Biochemist: The target is a Fido domain-containing protein: MSIHYLSGEEVLTVGSRACGFEVTVGERPQFEANVARPAASAFGEDAFPDLWTKGAALLHAFATTQTLVDGNKRTAWAAAWTFLIINAAAPMFPASELDGDYAEQLVLQIAAGELSVEQIAVRLRDMAPQG

The starting nanobody, numbered sequentially like the target, is: QVQLQESGGGTVQPGGSLKLSCSAAPEYYNRFFLYGWFRQAPGQEREFVAGIIVYLDTTYYADSVKGRFTISRDNAMNAVYLQMNSVKAEDTAVYYCAAARDPYVGSGVGFKTYWGQGTQVTVSS

Predicted complex (target, then binder):
């Protein structure tokens, strides 16, 4: 089964929707690297072996860098969950809402460099609502 | 207040076609990222039928309707449609439109789901 990786244009579209304003790239090379990160391979194997670690890698990349002029954290969150939803790791229409306070604290911890991609993946999977 | 409005329900013969529509209230036109259709037959739990991520044009279908139903959108009308072809008796149900806001971080939760009132589809000869 092929994975739908978000393009740079798709990331900006999703981020602009989440922010309520048009997000713009401030650091193009880092932006392209962030977009490409979930598909990265090392020694002939995926650096991020499952959908949750791939989503976490995307979230981490955008949350910990200043690649957009504004809206980095909101874009990071929206892009990661969009990736998980379009690849059927998370449900499109959850039966319950996410814990917004927990989500905000998690993003702040990520942005502060406190969590590894693997730790983020566990957190995202554990907080994901059931369909 | 978000209000989703379904239309197009009715009676259709087996093998026939029907098109359902879902629109959002004007003040919410650009707030929804995900639209979908669910259905509930008497004595059954509500089940997923089809979904679309509006800005990416990515579509999803339950196995039971794949190849027979098509979800689509019209950006100008801010509407989402369910084209039901080759309908079967098992498709008889109340069909609900669902919409979800963008996944984001902030004062709100990105996975809040909104529901329409439902429209009856009856497949009978």
């Amino acid at each position: 089964m092929s994975i739908h990786y978000l393009s740079g244009e798709e990331v900006l579209t999703v981020g602009s929707r989440a922010c309520g304003f048009e997000v713009t790239v401030g650091e193009r090379p880092q932006f392209e690297a962030n977009v490409a990160r979930p598909a990265a391979s090392a020694f002939g194997e995926d650096a991020f072996p499952d959908l949750w670690t791939k989503g976490a890698a995307l979230l981490h990349a955008f949350a910990t860098t200043q690649t957009l002029v504004d809206g980095n954290k909101r874009t990071a969150w929206a892009a990661a969950w969009t990736f998980l939803i379009i690849n059927a790791a998370a449900p499109m229409f959850p039966a319950s809402e996410l814990d917004g306070d927990y989500a905000e604290q998690l993003v702040l911890q990520i942005a502060a460099g406190e969590l590894s991609v693997e730790q983020i993946a566990v957190r995202l999977r554990d907080m994901a609502p059931q369909g | 207040q978000v209000q989703l409005q379904e239309s197009g329900g009715g009676t259709v013969q087996p093998g026939g076609s029907l098109k359902l529509s879902c629109s959002a209230a004007p003040e919410y036109y650009n707030r929804f990222f995900l639209y979908g259709w669910f259905r509930q037959a008497p004595g059954q739990e509500r089940e997923f039928v089809a979904g679309i991520i509006v800005y990416l044009d990515t579509t999803y279908y339950a196995d039971s309707v794949k190849g027979r139903f098509t979800i689509s959108r019209d950006n100008a009308m801010n509407a989402v449609y369910l084209q039901m072809n080759s309908v079967k008796a098992e498709d008889t149900a109340v069909y609900y439109c669902a919409a979800a806001r963008d996944p984001y971080v902030g004062s709100g939760v990105g996975f809040k789901t909104y529901w329409g009132q439902g429209t009856q589809v009856t497949v009978s000869s």

Structural biologist: All structures and binding effects here are computed rather than measured, so they may be mistaken.

Biochemist: The first design combines N30S and Y35W in CDR1 with L56Y and Y60H in CDR2. Asn30 makes a backbone hydrogen bond to target Arg17, Tyr35 grazes Phe93, Leu56 rests on Glu10, and Tyr60 on Ile86 and Met92. Would this variant lose grip?

Structural biologist: Yes, its predicted grip loosens greatly. No reliable pose emerges, so I can't blame any one mutation.

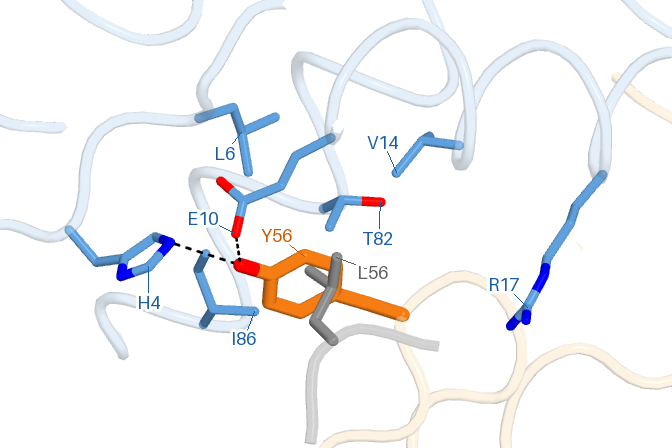
L56Y near target Glu10 and Val14, with the old side chain gray, the new one orange and target residues blue. Each close-up shows one of several predicted models, with close polar atoms joined by dashes; the discussion ignores those that don't recur across predictions.

Biochemist: Next are P103L, V109N and T113M, in CDR3. Pro103 lies against target Ala78 and Trp81, Val109 brushes Glu97, and Thr113 touches Phe93 and hydrogen-bonds to Pro94's backbone. Better, worse or the same?

Structural biologist: Predicted worse, with an uncertain pose. Losing proline's rigidity or threonine's hydroxyl might matter.

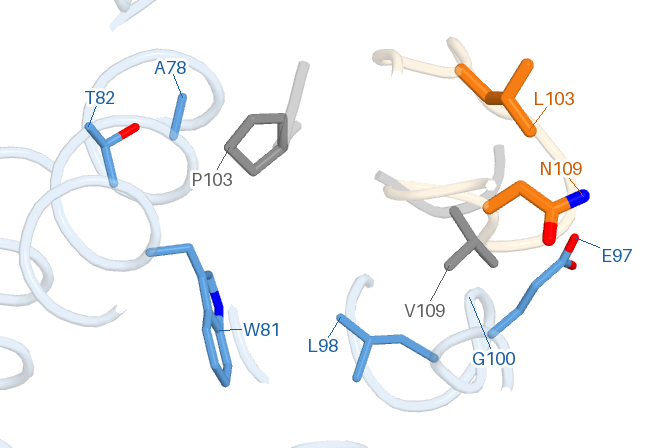
P103L and V109N, laid onto the earlier pose, near target Trp81 and Glu97.

Biochemist: K112P replaces a CDR3 lysine resting against target Glu97. Keep or toss?

Structural biologist: Toss; predicted binding worsens, and the binder finds no convincing placement. Proline removes a positive charge beside an acid and restricts the backbone, and either could hurt.

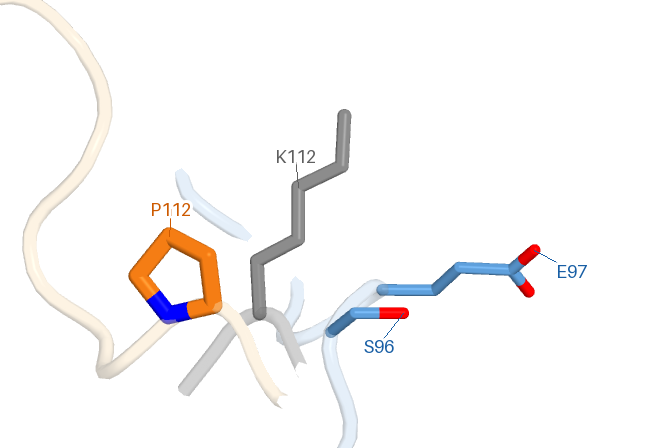
K112P beside target Ser96 and Glu97.

Biochemist: In CDR2, Thr58 only skims target His4. Would T58V loosen the grip?

Structural biologist: No, the modelled grip tightens, making this the running best. Val58 packs against target His4 and Ile86, and binder Leu34 gains Ile85. Swapping a hydroxyl for a methyl probably suits this greasy patch.

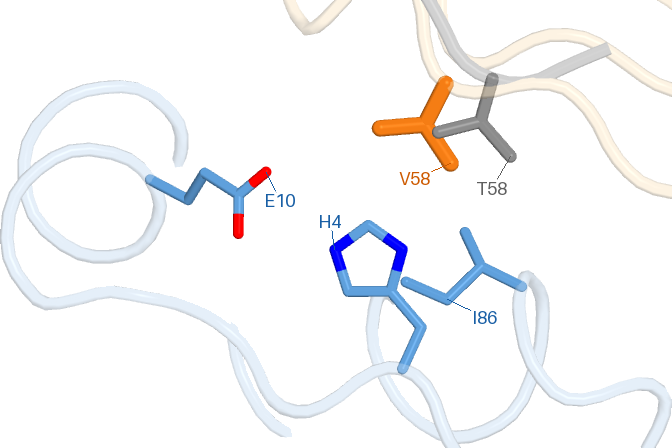
T58V with target His4, Glu10 and Ile86.

Biochemist: Now A100I, D102E and T113D in CDR3. Ala100 touches target Phe93, Asp102 forms a salt bridge with Arg17, and Thr113 contacts Phe93, Ala95 and Pro94's backbone. How does that compare with the running best?

Structural biologist: Far worse in the prediction, with no trustworthy pose. A charge beside Phe93 or a longer acid at the salt bridge may be responsible, but neither is isolated.

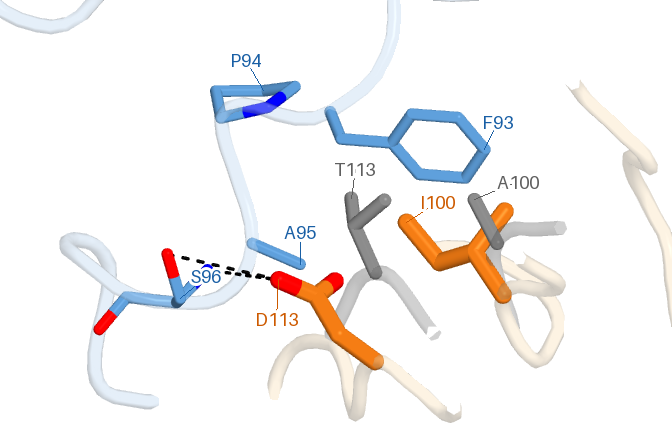
T113D and A100I near target Phe93, Pro94 and Ala95.

Biochemist: Take L34I, L56A, A100M and P103H. Leu34 meets target Ile85 and Phe93; Leu56 covers Glu10, Thr13 and Val14; Ala100 touches Phe93; and Pro103 lightly contacts Ala18, Trp77, Ala78 and Trp81. Keep or toss?

Structural biologist: Toss; computed binding falls sharply and the pose is unresolved. Reshaping so many nonpolar contacts together may spoil the fit.

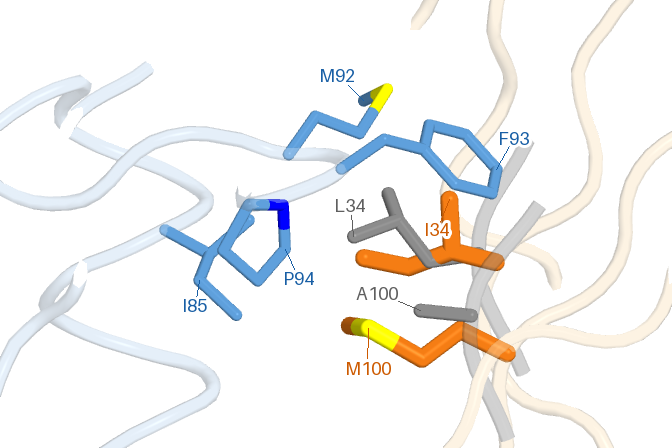
L34I and A100M near target Ile85 and Phe93.

Biochemist: Arg31 in CDR1 makes glancing contact with target Arg17. Would R31D weaken the hold?

Structural biologist: No, the predicted hold strengthens, so we carry it forward. Asp31 also only grazes Arg17, and binder Phe111 loses its packing on Pro94, so contacts don't explain the gain. Replacing like-charge repulsion with attraction plausibly does.

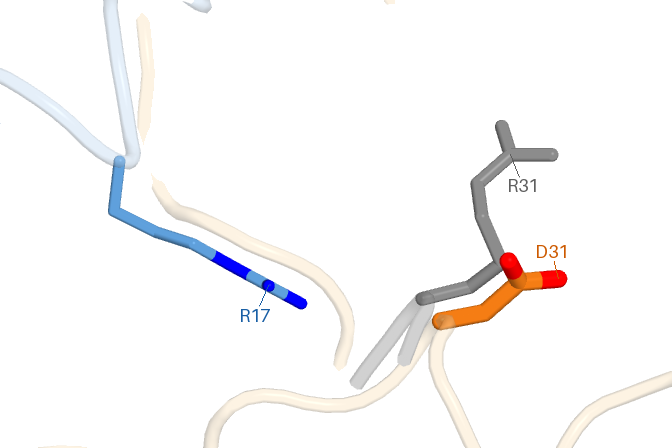
R31D beside target Arg17.

Biochemist: Then Y104W, S107P and G110I, in CDR3. Tyr104 sits on target Ala18, while Ser107 and Gly110 have no stable contact. Better, worse or the same?

Structural biologist: Better, as modelled, and all three stay. Trp104 retains target Ala18, Pro107 reaches Glu104, and Ile110 meets Glu97. Added surface and a stiffer loop could both help, though I can't divide the credit.

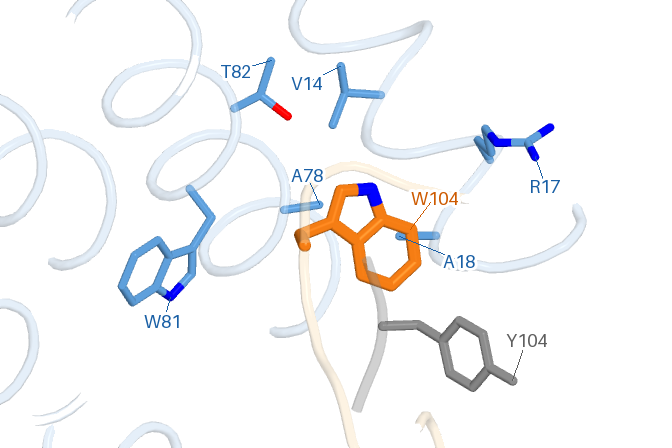
Y104W near target Ala18 and Trp81, with the old binder laid onto the new pose.

Biochemist: Consider G36T, Y55F, V58T and P103I. Gly36 in CDR1 has no lasting contact, Tyr55 in CDR2 leans on target Val14 and Arg17, Val58 on His4 and Ile86, and Pro103 brushes Trp81 and Thr82. Keep or toss?

Structural biologist: Toss; predicted binding is much worse, and the pose shifts. Phe55 adds target Thr13, Thr58 trades its packing for a hydrogen bond to Glu10, and Thr36 and Ile103 hold nothing steadily. CDR3 gains some contacts but loses packing on Arg17 and Glu97. Undoing the helpful T58V probably contributes.

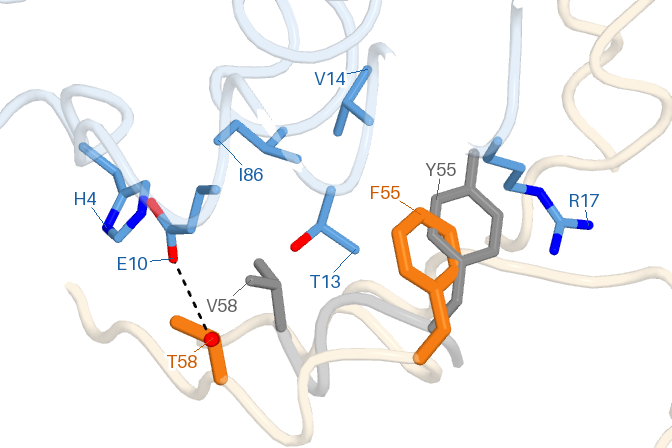
Y55F and V58T near target Glu10, Arg17 and Ile86.

Biochemist: Gly108 in CDR3 has no consistent target contact. Would G108L cost grip?

Structural biologist: Yes, a great deal, by prediction. Leu108 reaches target Arg74, Trp77 and Val107, but binder Val105 loses Trp77. The loop may need glycine's small size or flexibility more than extra contacts.

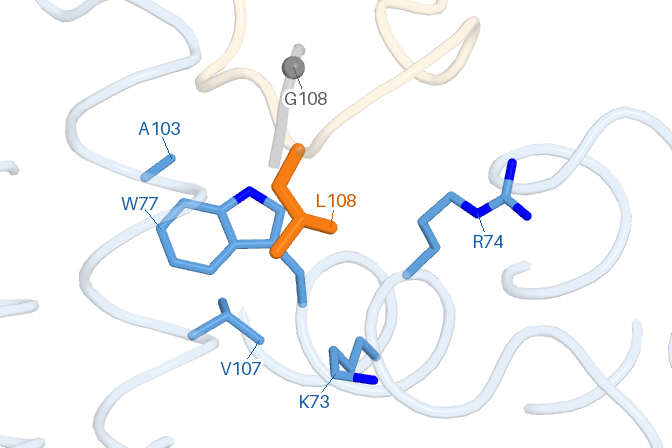
G108L near target Arg74, Trp77 and Val107, with the old binder laid onto the new pose.

Biochemist: F111Q changes a CDR3 ring that here lies against target Pro94. Is it better, worse or the same?

Structural biologist: Predicted worse. Gln111 merely brushes target Glu97, and binder Val105 again leaves Trp77. In this version of the loop, glutamine apparently cannot replace the ring's packing.

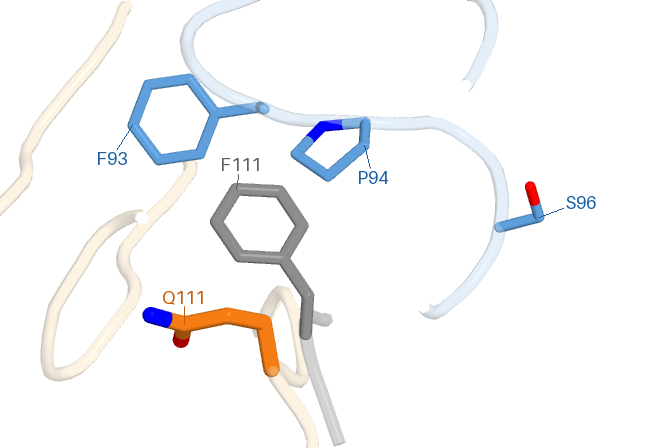
F111Q near target Phe93, Pro94 and Ser96.

Biochemist: How about Y35A, Y60F, A99S and P103V? Tyr35 and CDR3's Ala99 lack steady contacts, Tyr60 rests on target Ile85 and Ile86, and Pro103 skims Trp81 and Thr82. Keep or toss?

Structural biologist: Toss; modelled binding worsens and the binder shifts. Phe60 keeps both isoleucines, Ala35 grazes target Phe93, and Ser99 and Val103 hold nothing steadily. CDR3 picks up target Lys73, Gly100 and Val107 while losing packing on Arg17 and Trp77. The replaced residues may support the loop's shape.

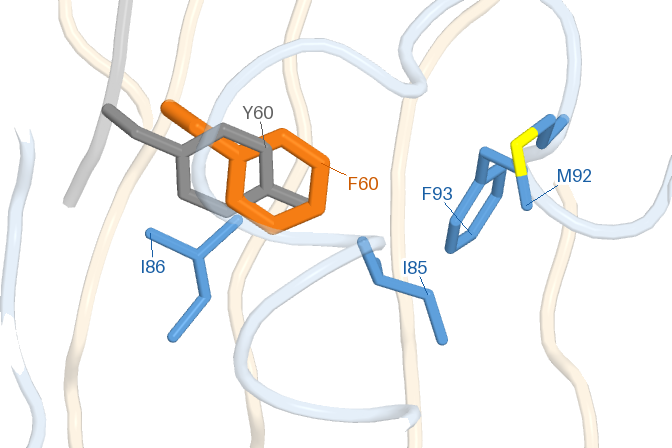
Y60F near target Ile85 and Ile86.

Biochemist: Y55V changes the tyrosine lying on target Val14 and Arg17. Would the grip slip?

Structural biologist: No, it is predicted to tighten, giving a new running best. Val55 contacts target Thr13 and Arg17, and binder Asp31 gains a backbone hydrogen bond to Arg17. A smaller side chain may let CDR1 settle closer.

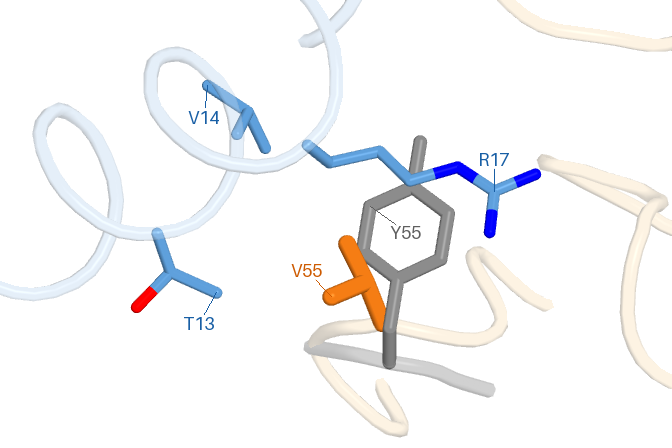
Y55V with target Thr13, Val14 and Arg17.

Biochemist: And L56I, where leucine covers target Glu10, Thr13 and Val14? Better, worse or the same?

Structural biologist: About the same computationally, so leucine stays. Ile56 keeps those partners, and binder Ile53 adds Thr82. This spot seems to accept either isomer.

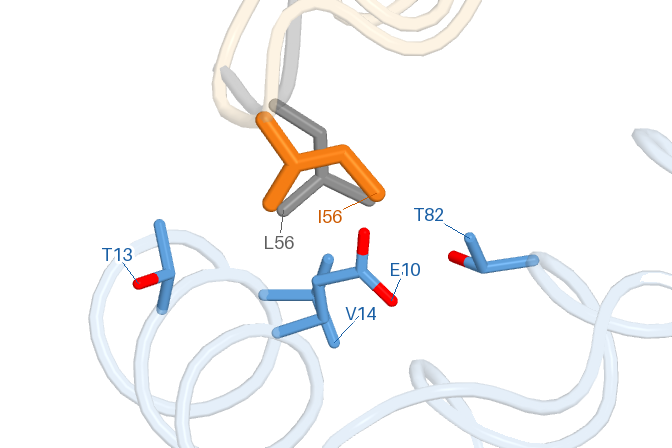
L56I with target Glu10, Thr13 and Val14.

Biochemist: Now A100I, V105P, F111Q and T113L, in CDR3. Ala100 currently has no firm contact, and Val105 grazes target Ala103. Phe111 packs against Pro94 and Leu98, with a backbone hydrogen bond to the latter, and Thr113 hydrogen-bonds to the backbone at Pro94 and Ala95. Keep or toss?

Structural biologist: Keep; predicted binding improves. Ile100 packs against target Trp81 and Phe93, Pro105 against Leu98 and Gly100, and Leu113 against Phe93 and Ser96. Gln111 retains both interactions with Leu98, and the loop gains contacts with Arg17 and Ala18. F111Q hurt alone and A100I appeared in a losing combination, so context may matter, or the other mutations may outweigh them.

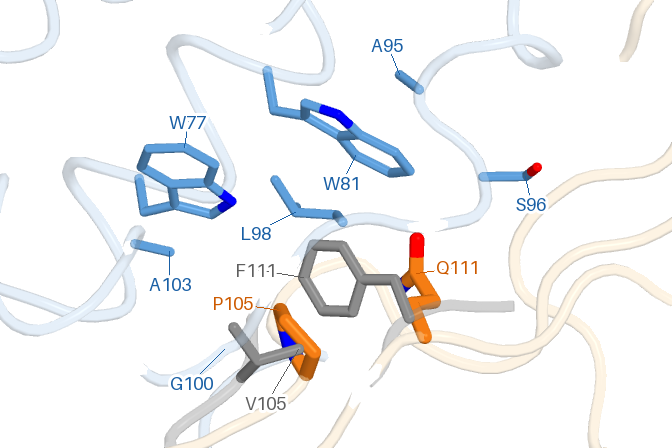
F111Q and V105P near target Leu98 and Gly100.

Biochemist: Which design is best overall?

Structural biologist: That last one, predicted to bind far better than the start, with a confidently modelled interface: QVQLQESGGGTVQPGGSLKLSCSAAPEYYNDFFLYGWFRQAPGQEREFVAGIIVVLDVTYYADSVKGRFTISRDNAMNAVYLQMNSVKAEDTAVYYCAAIRDPWPGPGVIQKLYWGQGTQVTVSS

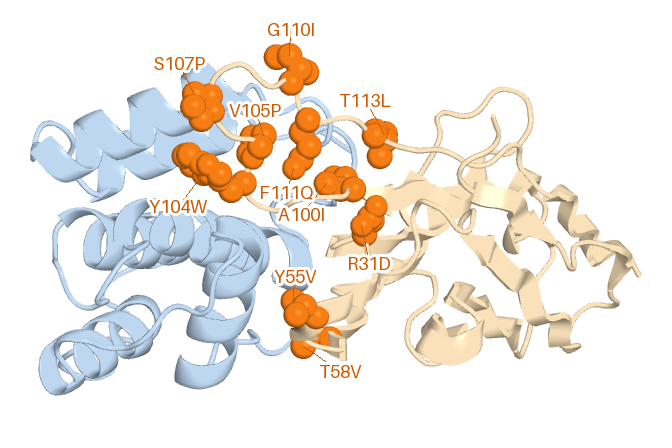
The final complex, target pale blue and binder pale orange, with side chains that differ from the start as orange spheres.

Biochemist: What does this target want from a binder?

Structural biologist: The predictions favor nonpolar coverage of target Trp81, Ile85, Ile86 and Phe93, supplied by binder Phe33, Leu34, Phe38, Ile53, Val58, Tyr60, Ile100 and Leu113. Near target Thr13, they favor compact Val55, with leucine or isoleucine at 56. Around target Arg17 they favor acids: Asp102 for the salt bridge and Asp31 nearby.

In the favored CDR3, Pro103 and Trp104 cover target Ala18 and Trp77, prolines at 105 and 107 add packing, and Val109 and Gln111 pair with the backbone of target Gly100 and Leu98.

The predictions argue against arginine at binder position 31, threonine at 58, leucine at 108, proline at 112, and F111Q alone. Every design replacing Pro103 also fares worse, though always alongside other mutations.